# Substitutions in a nanobody against a Synergistota transcriptional repressor

The target was a transcriptional repressor from Synergistota, possibly a single domain of it.

Target sequence: MSALDRLFTERGVRPTPLRREVLALLYEADRPLTWKEAFARLSPSGVNKVSLYRTFSLLEEKGLVHKVLGADGAWHYCAHPLERPGCPGNHAHFLCLQCGRMTCLVEQAIPTVDLPEGYAVEGKQLLAYGRCPSCSETQG

Starting nanobody, numbered sequentially along the chain: DVQLQASGGGSVQAGGSLRLSCVASQNLTSFYFMGWYRQVPGSQRERVALIPGDIEFIAGSVEGRFTISRDNAKNSIYLQMNNLKPEDSAVYYCRAQRNGDYWGQGTQVTVSS

Here is the predicted structure of the unmutated complex.
């Protein structure tokens, strides 16, 4: 059993070719991807939209992937970091409104949120948005 | 600046083995991931293996035959290729990612039947 398959099993995930491919894709894509971007890269292999969406949902539920809601209304997904500081889900992100790419701001930790009694926090995120350097150069 | 030097390619009969090496000019722990890719003329490069952290990802087409490993003390990653088949013939490239892509020059693997 490979180390990847052991990781899946430890997280309660049955290893499948699609699940391995999605996790590999997210690791090699140095930035968060939307399911649409991932689908475009995987569609030549015959994956359907429903299967891909369910795979993202499962991997996120089991802690192998995390998601960030962009100001564009789309979820962006990152693989959970394994060894290096990366995209642990508890840092700021930047969304370029022109090209739609999201960047992890790994050194910008999200502040602690103190809530009134009775509230249960299930997640938090900090998103900046605007133009990335590439889009700023082309627009002058 | 990051430089990657790939070596270990060559010609081998089907069923044989080869071990590819990629030496980096910097500590491996500074990269988000490293990996091996291969390319046949007229095709796009395809992922063969990745090694982010201690977890290896092996492409399905070579699963059970290829293994990726790293040696931080030697700034090197390796691809052990066993039970080689003619369809494994390609130029093999190592890759490292840190705020940009770095690629080795490639090493040719030729498997004859």
């Amino acid at each position: 059993m490979s180390a990847l398959d052991r990781l899946f099993t430890e997280r309660g995930v049955r290893p499948t070719p699609l699940r391995r491919e999605v996790l590999a894709l997210l690791y090699e894509a140095d930035r968060p991807l939307t399911w649409k971007e991932a689908f475009a890269r995987l569609s030549p292999s015959g994956v359907n939209k429903v299967s891909l969406y369910r795979t993202f949902s499962l991997l996120e539920e089991k802690g192998l992937v995390h998601k960030v809601l962009g100001a564009d209304g789309a979820w962006h997904y990152c693989a959970h970091p394994l060894e290096r500081p990366g995209c642990p889900g508890n840092h700021a992100h930047f969304l370029c409104l022109q090209c739609g790419r999201m960047t992890c701001l790994v050194e910008q930790a999200i502040p602690t949120v103190d809530l009134p009694e009775g509230y249960a926090v299930e997640g938090k995120q900090l998103l900046a948005y605007g133009r990335c350097p590439s889009c700023s150069e082309t627009q002058g | 600046d990051v430089q990657l030097q790939a070596s270990g390619g060559g010609s081998v009969q089907a069923g044989g083995s080869l071990r590819l090496s990629c030496v980096a000019s910097q500590n491996l722990t500074s990269f988000y991931f490293m990996g091996w890719y291969r390319q046949v003329p007229g095709s796009q490069r395809e992922r063969v293996a990745l090694i982010p952290g201690d977890i290896e990802f092996i492409a399905g087409s070579v699963e059970g035959r290829f293994t990726i490993s790293r040696d931080n003390a030697k700034n090197s990653i390796y691809l052990q290729m066993n039970n080689l088949k003619p369809e494994d013939s390609a130029v093999y490239y190592c890759r490292a990612q840190r705020n940009g892509d770095y690629w080795g020059q490639g090493t040719q693997v030729t498997v004859s039947s």

All structures and binding effects described here were predicted by computation, not measured.

Step 1. F57K/R95L replaced the binder's Phe57, which lay in CDR2 against target Leu4, Leu23, Ala24 and Tyr27, and Arg95 in CDR3, which grazed target Glu28. Predicted binding was impaired, so the starting design remained the current lead. The variant could not be placed reliably on the target. Lysine probably suited that hydrophobic patch poorly, though either substitution could have been responsible.

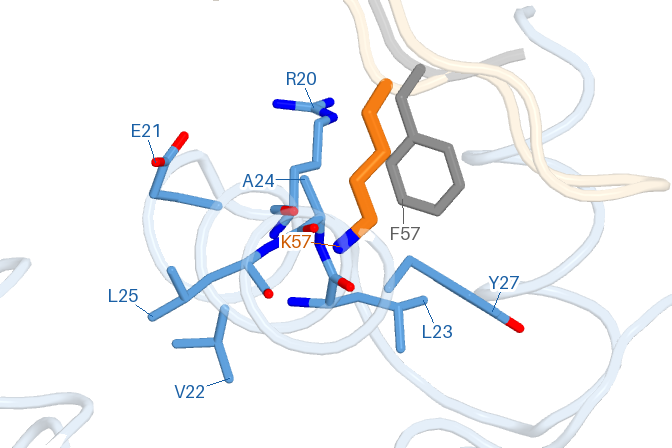
F57K overlaid on the earlier design's pose near target Leu23, Ala24 and Tyr27, with the old side chain gray, the new one orange and target residues blue. In every panel, a dashed line is a polar contact in that particular model; some don't hold up in repeat predictions, and the text doesn't count them.

Step 2. Y32S/I55T changed the binder's Tyr32, a CDR1 residue without a stable partner, and Ile55 in CDR2, which touched target Ala3, Leu4 and Leu82. Binding was expected to decrease relative to the current lead, and the pair was dropped. No dependable binding pose emerged, perhaps because threonine brought a hydroxyl into a nonpolar spot, although its effect was not isolated.

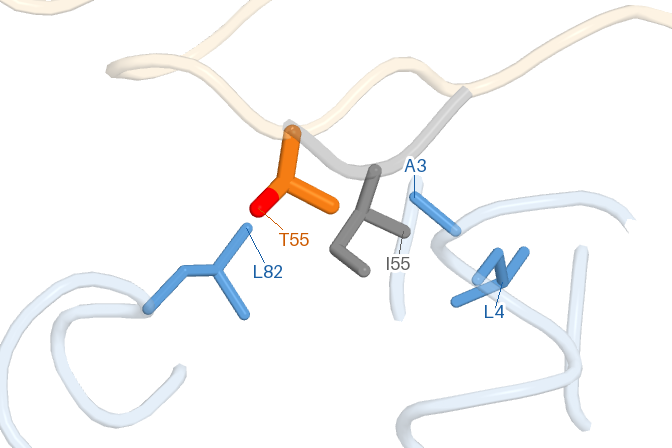
I55T beside target Ala3, Leu4 and Leu82.

Step 3. P52A replaced a proline in the binder's CDR2 that rested on target Tyr27 and Leu82. The interaction was predicted to strengthen, and this variant became the current lead. Ala52 touched target Tyr27 and Pro81, while binder Tyr32 gained contacts with target His80 and Leu82. Removing the rigid ring may have let the neighboring loops settle against the target.

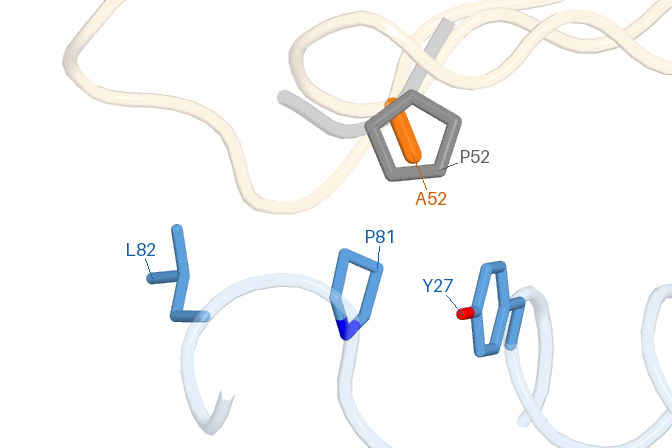
P52A with target Tyr27, Pro81 and Leu82.

Step 4. Y32N altered the binder tyrosine that now leaned on target His80 and Leu82. Judged against the current lead, it conferred essentially no change in predicted binding and was not kept. Asn32 only brushed target Pro81 and Arg84, and binder Arg98 lost a salt bridge to target Glu107. The lost contacts apparently contributed little.

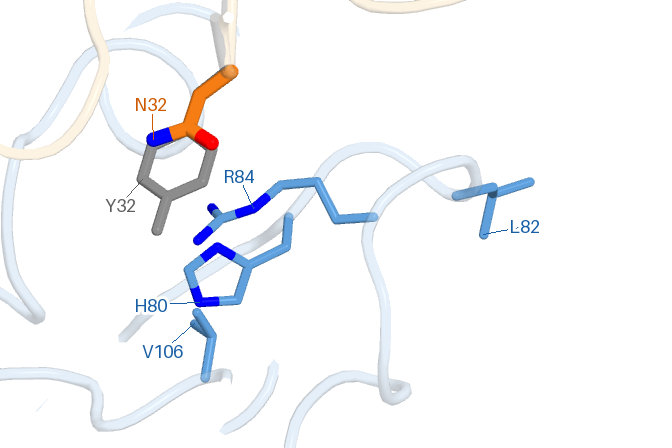
Y32N near target His80, Leu82 and Arg84.

Step 5. F57Q exchanged the binder's Phe57, then resting on target Leu4 and Ala24, for glutamine. Predicted affinity fell sharply, and the substitution was discarded. The variant had no convincing placement on the target. A flexible, polar amide probably could not replace a flat hydrophobic ring on these helices.

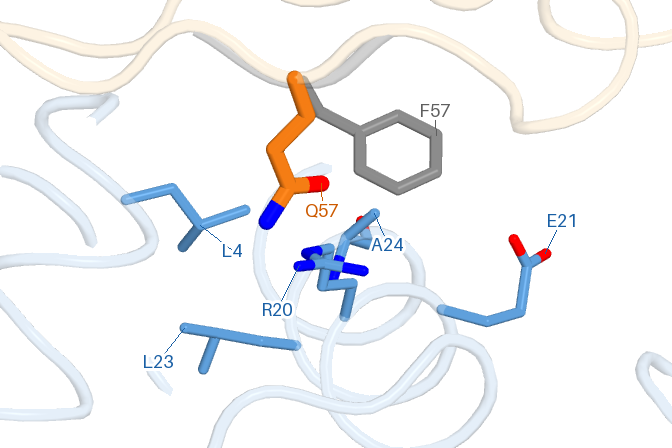
F57Q overlaid on the earlier design's pose, with target Leu4, Leu23 and Ala24.

Step 6. E56A/R98F changed the binder's Glu56 in CDR2, which skimmed target Leu4, and Arg98 in CDR3, which paired with target Glu107. Computed binding held about steady, and the current lead stayed. Ala56 still skimmed Leu4, and Phe98 found no lasting partner. Binder Tyr37 gained packing against target Glu28, while binder Tyr32 left target His80 and Leu82. The bridge to Glu107 again looked dispensable.

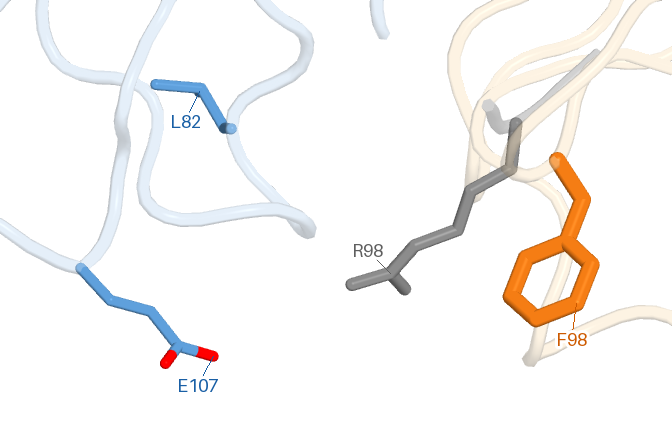
R98F with target Leu82 and Glu107.

Step 7. I55L/Q97F replaced the binder's Ile55, then against target Ala3, Leu4 and Leu7, and Gln97 in CDR3, which touched target Asp30. Predicted binding improved, and both joined P52A in the current lead. Leu55 kept those hydrophobic partners and added target Tyr27 and Leu82. Binder Phe97 and Tyr37 lay against target Glu28, and binder Arg98 formed a salt bridge with target Asp30, although binder Tyr32, Phe33 and Ala52 gave up some contacts. Fuller coverage of the hydrophobic patch and a repositioned CDR3 may both have helped.

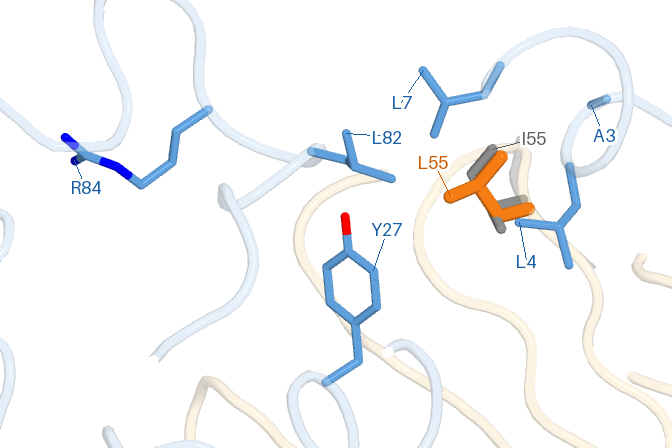
I55L among target Ala3, Leu4, Leu7, Tyr27 and Leu82.

Step 8. T29S removed a methyl group from the binder's Thr29, a CDR1 residue with no persistent target contact. Binding was expected to decrease, so threonine stayed. Ser29 had no partner either, but binder Arg98 lost a salt bridge to target Glu83. Local contacts did not explain the result, and any effect was presumably indirect.

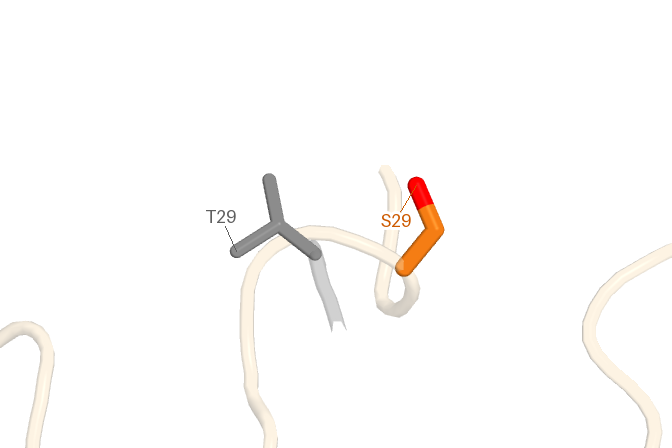
T29S, with no target residue near enough to be drawn.

Step 9. R95Y replaced the binder's Arg95, which only just reached target Glu28. The interaction was predicted to weaken greatly, and the variant was set aside. It yielded no reliable pose. So slight a contact hardly explained the loss, but arginine may have supported the shape of CDR3 or complemented the acidic surface nearby.

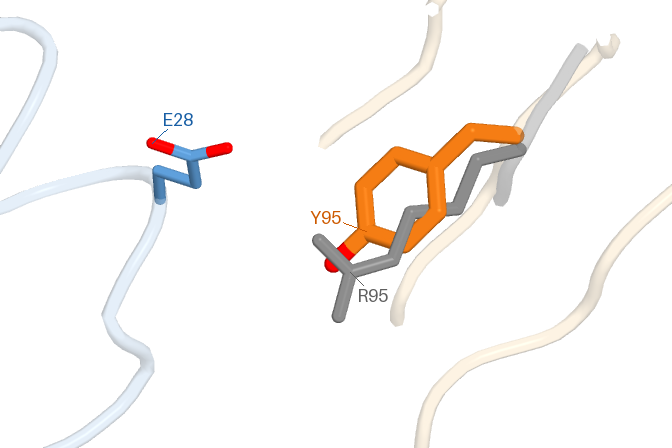
R95Y overlaid on the earlier design's pose beside target Glu28.

Step 10. F97L swapped the binder's Phe97, which lay on target Glu28, for leucine. Against the current lead, it conferred greatly diminished predicted binding and was rejected. Leu97 touched target Asp30 instead, and binder Arg98 lost its hold on that aspartate. Binder Phe33 gained packing against target Glu28 as binder Tyr37 lost it. The aromatic ring probably organized this area in a way that hydrophobicity alone could not.

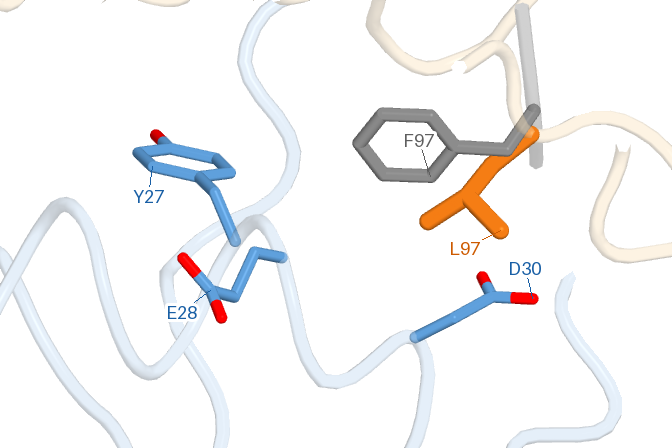
F97L with target Tyr27, Glu28 and Asp30.

Step 11. F33K/M34V changed two CDR1 residues of the binder: Phe33, which touched target Tyr27, and Met34, which had no regular target contact. Modelled affinity fell, and neither was retained. Lys33 hydrogen-bonded to the backbone of target Tyr27 and formed a salt bridge with target Asp30, while Val34 stayed off the interface. Binder Arg98 lost its bridges to target Asp30 and Glu83, so lysine may simply have competed with it while sacrificing aromatic packing. Valine could also have contributed.

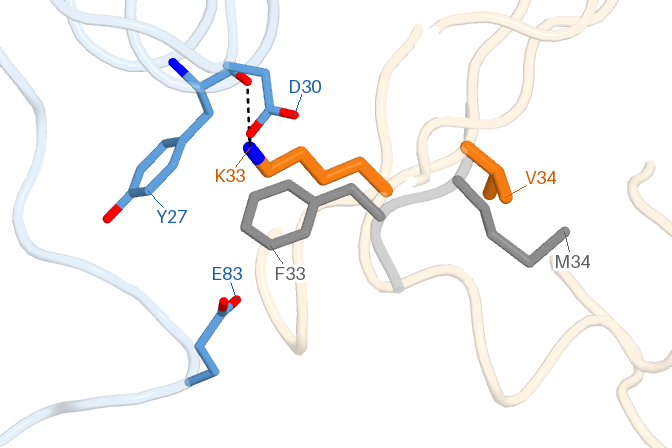
F33K/M34V near target Tyr27, Asp30 and Glu83.

Step 12. F31I/F57Y altered the binder's Phe31, unengaged in CDR1, and Phe57, which covered target Leu4, Leu23, Ala24 and Tyr27. Predicted binding was much lower, leaving the current lead in place. No trustworthy pose was found. Burying tyrosine's hydroxyl may have been costly, in keeping with the other polar replacements there, though F31I could not be excluded.

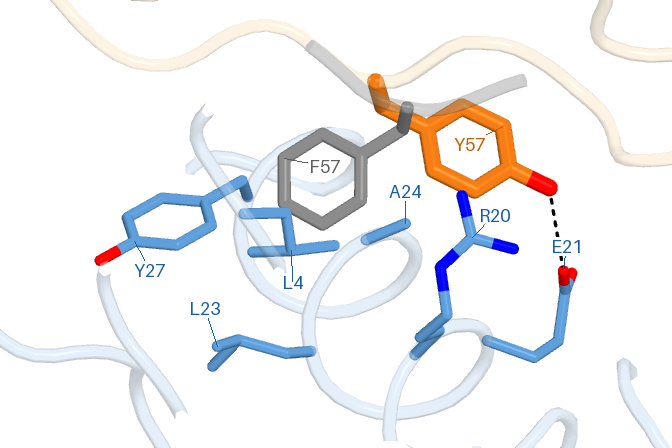
F57Y facing target Leu4, Leu23, Ala24 and Tyr27.

Step 13. L55A shortened the binder's Leu55, which spanned target Ala3, Leu4, Leu7, Tyr27 and Leu82. Predicted binding was severely impaired, and leucine stayed. The variant's position on the target was uncertain. A lone methyl group was probably too small to fill the space between those residues.

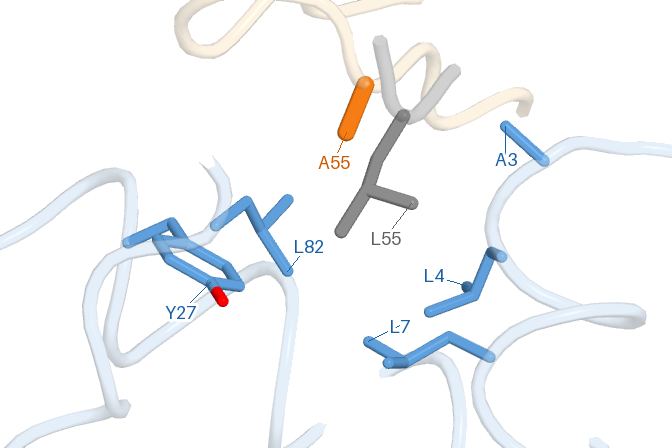
L55A among target Ala3, Leu4, Leu7, Tyr27 and Leu82.

Step 14. F31L/F57Y replaced the binder's Phe31, which lacked a steady partner, and Phe57, seated on target Leu4, Leu23, Ala24 and Tyr27. Binding was expected to decrease steeply, and the pair was dropped. Again there was no reliable pose. The tyrosine shared with step 12 was the likelier cause, although both variants also put an aliphatic residue at position 31.

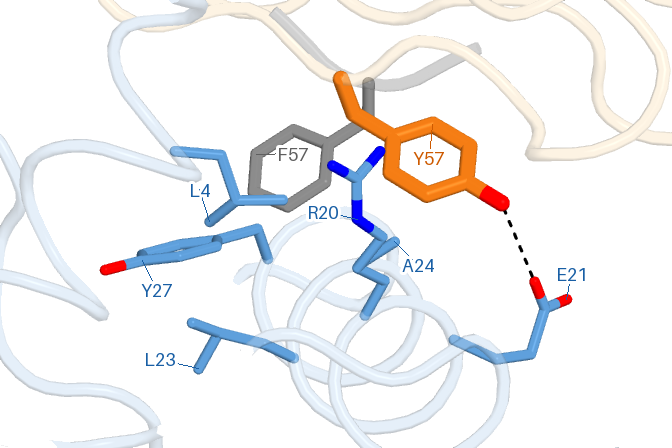
F57Y beside target Leu4, Leu23, Ala24 and Tyr27.

Step 15. F31L/L55F changed the binder's unengaged Phe31 along with Leu55, which contacted target Ala3, Leu4, Leu7, Tyr27 and Leu82. The interaction was predicted to weaken markedly, so neither was adopted. The complex could not be modelled with confidence. Phenylalanine may have been too bulky for the space leucine filled, though it was not tested alone.

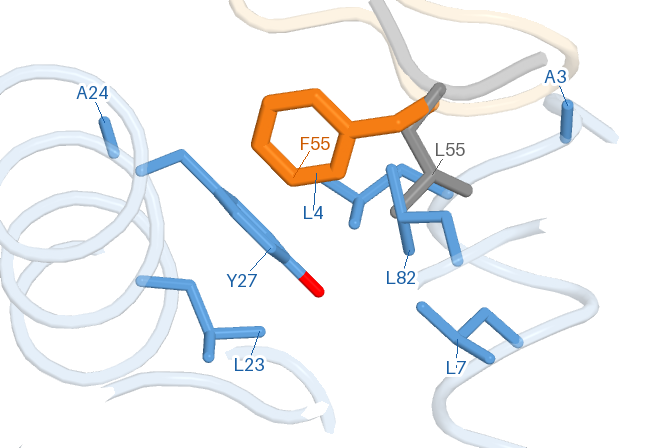
L55F with target Ala3, Leu4, Leu7, Tyr27 and Leu82.

Step 16. F31H/Y32N replaced the binder's Phe31 and Tyr32, neither of which then held a stable target contact. Judged against the current lead, the pair conferred improved predicted binding and was carried forward. Neither His31 nor Asn32 engaged the target steadily, so contacts did not explain the gain. Y32N had been neutral in step 4, but in a different background, so the credit could not go to histidine alone.

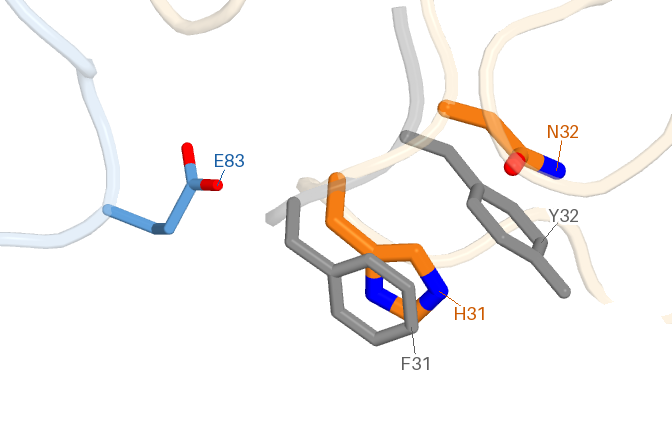
F31H/Y32N near target Glu83.

Step 17. L50W/L55F enlarged two leucines in the binder's CDR2: Leu50, on target Ala24 and Glu28, and Leu55, on target Ala3, Leu4, Leu7, Tyr27 and Leu82. Computed affinity fell far below that of the current lead, which stood. Trp50 met target Ala24, Tyr27 and Leu82, while Phe55 kept only Ala3, Leu7 and Leu82. Binder Ala52 and Phe57 both lost target Tyr27, and Phe57 traded target Leu23 for Glu21. The larger rings probably crowded the loop out of its close fit.

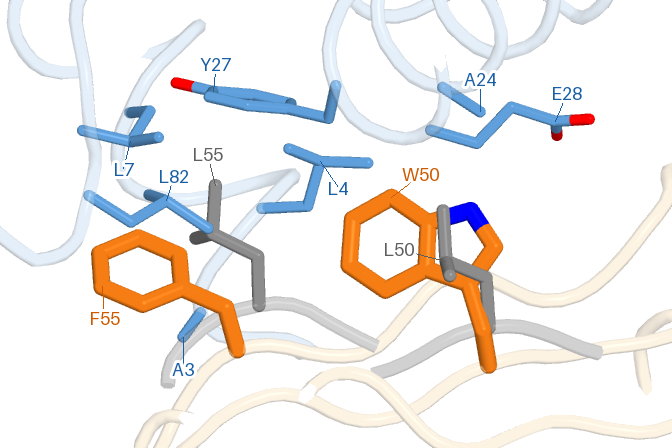
L50W/L55F with target Leu4, Ala24, Tyr27, Glu28 and Leu82.

Step 18. L50V/F97V shrank the binder's Leu50, which touched target Ala24 and Glu28, and Phe97, which also touched Glu28. Predicted binding was far lower, and the variant was discarded. Val50 made no lasting contact, and Val97 shifted to target Asp30. Binder Phe33 traded target Leu82 for Glu28, binder Arg47 lost packing against Glu28, and binder Glu63 lost its salt bridge to target Arg20. Valine was likely too short at one or both positions.

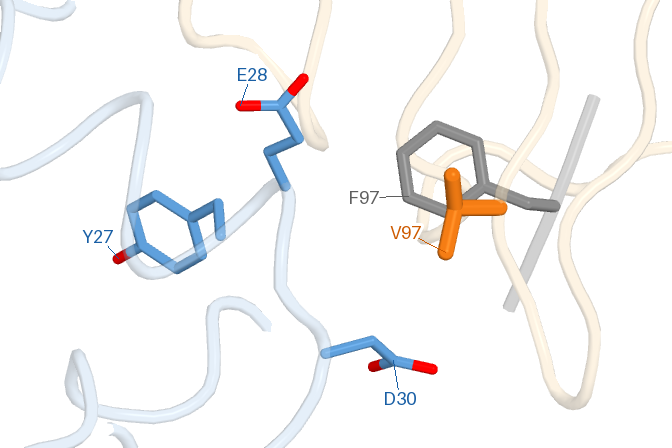
F97V with target Tyr27, Glu28 and Asp30.

The best design overall came from step 16 and carried F31H/Y32N/P52A/I55L/Q97F. It was predicted to bind far better than the starting nanobody, with a confidently modelled interface.

Final sequence: DVQLQASGGGSVQAGGSLRLSCVASQNLTSHNFMGWYRQVPGSQRERVALIAGDLEFIAGSVEGRFTISRDNAKNSIYLQMNNLKPEDSAVYYCRAFRNGDYWGQGTQVTVSS

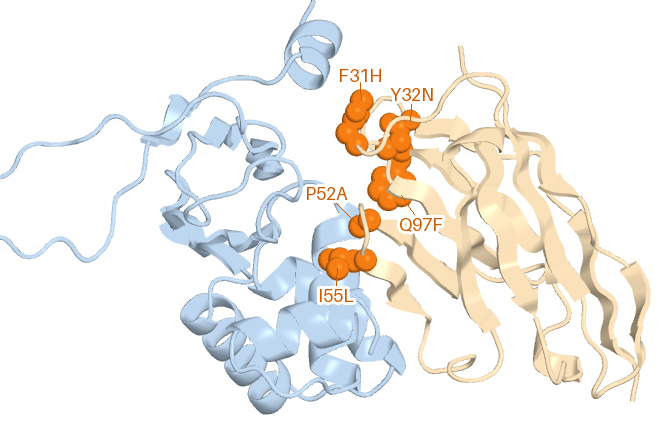
The whole final complex, with the target pale blue, the binder pale orange and side chains that differ from the start as orange spheres.

The predictions favored closely fitted hydrophobic side chains in CDR2, covering the patch formed by target Ala3, Leu4, Leu7, Leu23, Ala24, Tyr27 and Leu82. On the binder, that meant phenylalanine at 57, leucine at 55 and alanine rather than proline at 52, probably with leucine at 50. Binder Phe33 added aromatic contact with target Tyr27 and Leu82.

They also favored surrounding target Glu28 with the binder's aromatic Phe97, a hydrogen bond from Tyr37 and a salt bridge from Arg47. Complementary charges completed the modelled interface: binder Arg47 with target Glu21, binder Glu63 with target Arg20, and binder Arg98 with target Asp30 and Glu83. Binder Arg95 and the polar His31 and Asn32 pair were preferred despite little direct contact.

The clearest things to avoid in the binder, by these predictions, were glutamine at 57, alanine at 55, leucine at 97 and tyrosine at 95, and less severely serine at 29. Paired substitutions also cautioned against other polar groups at 55 or 57, lysine at 33, large rings at 50 or 55, and valine at 50 or 97.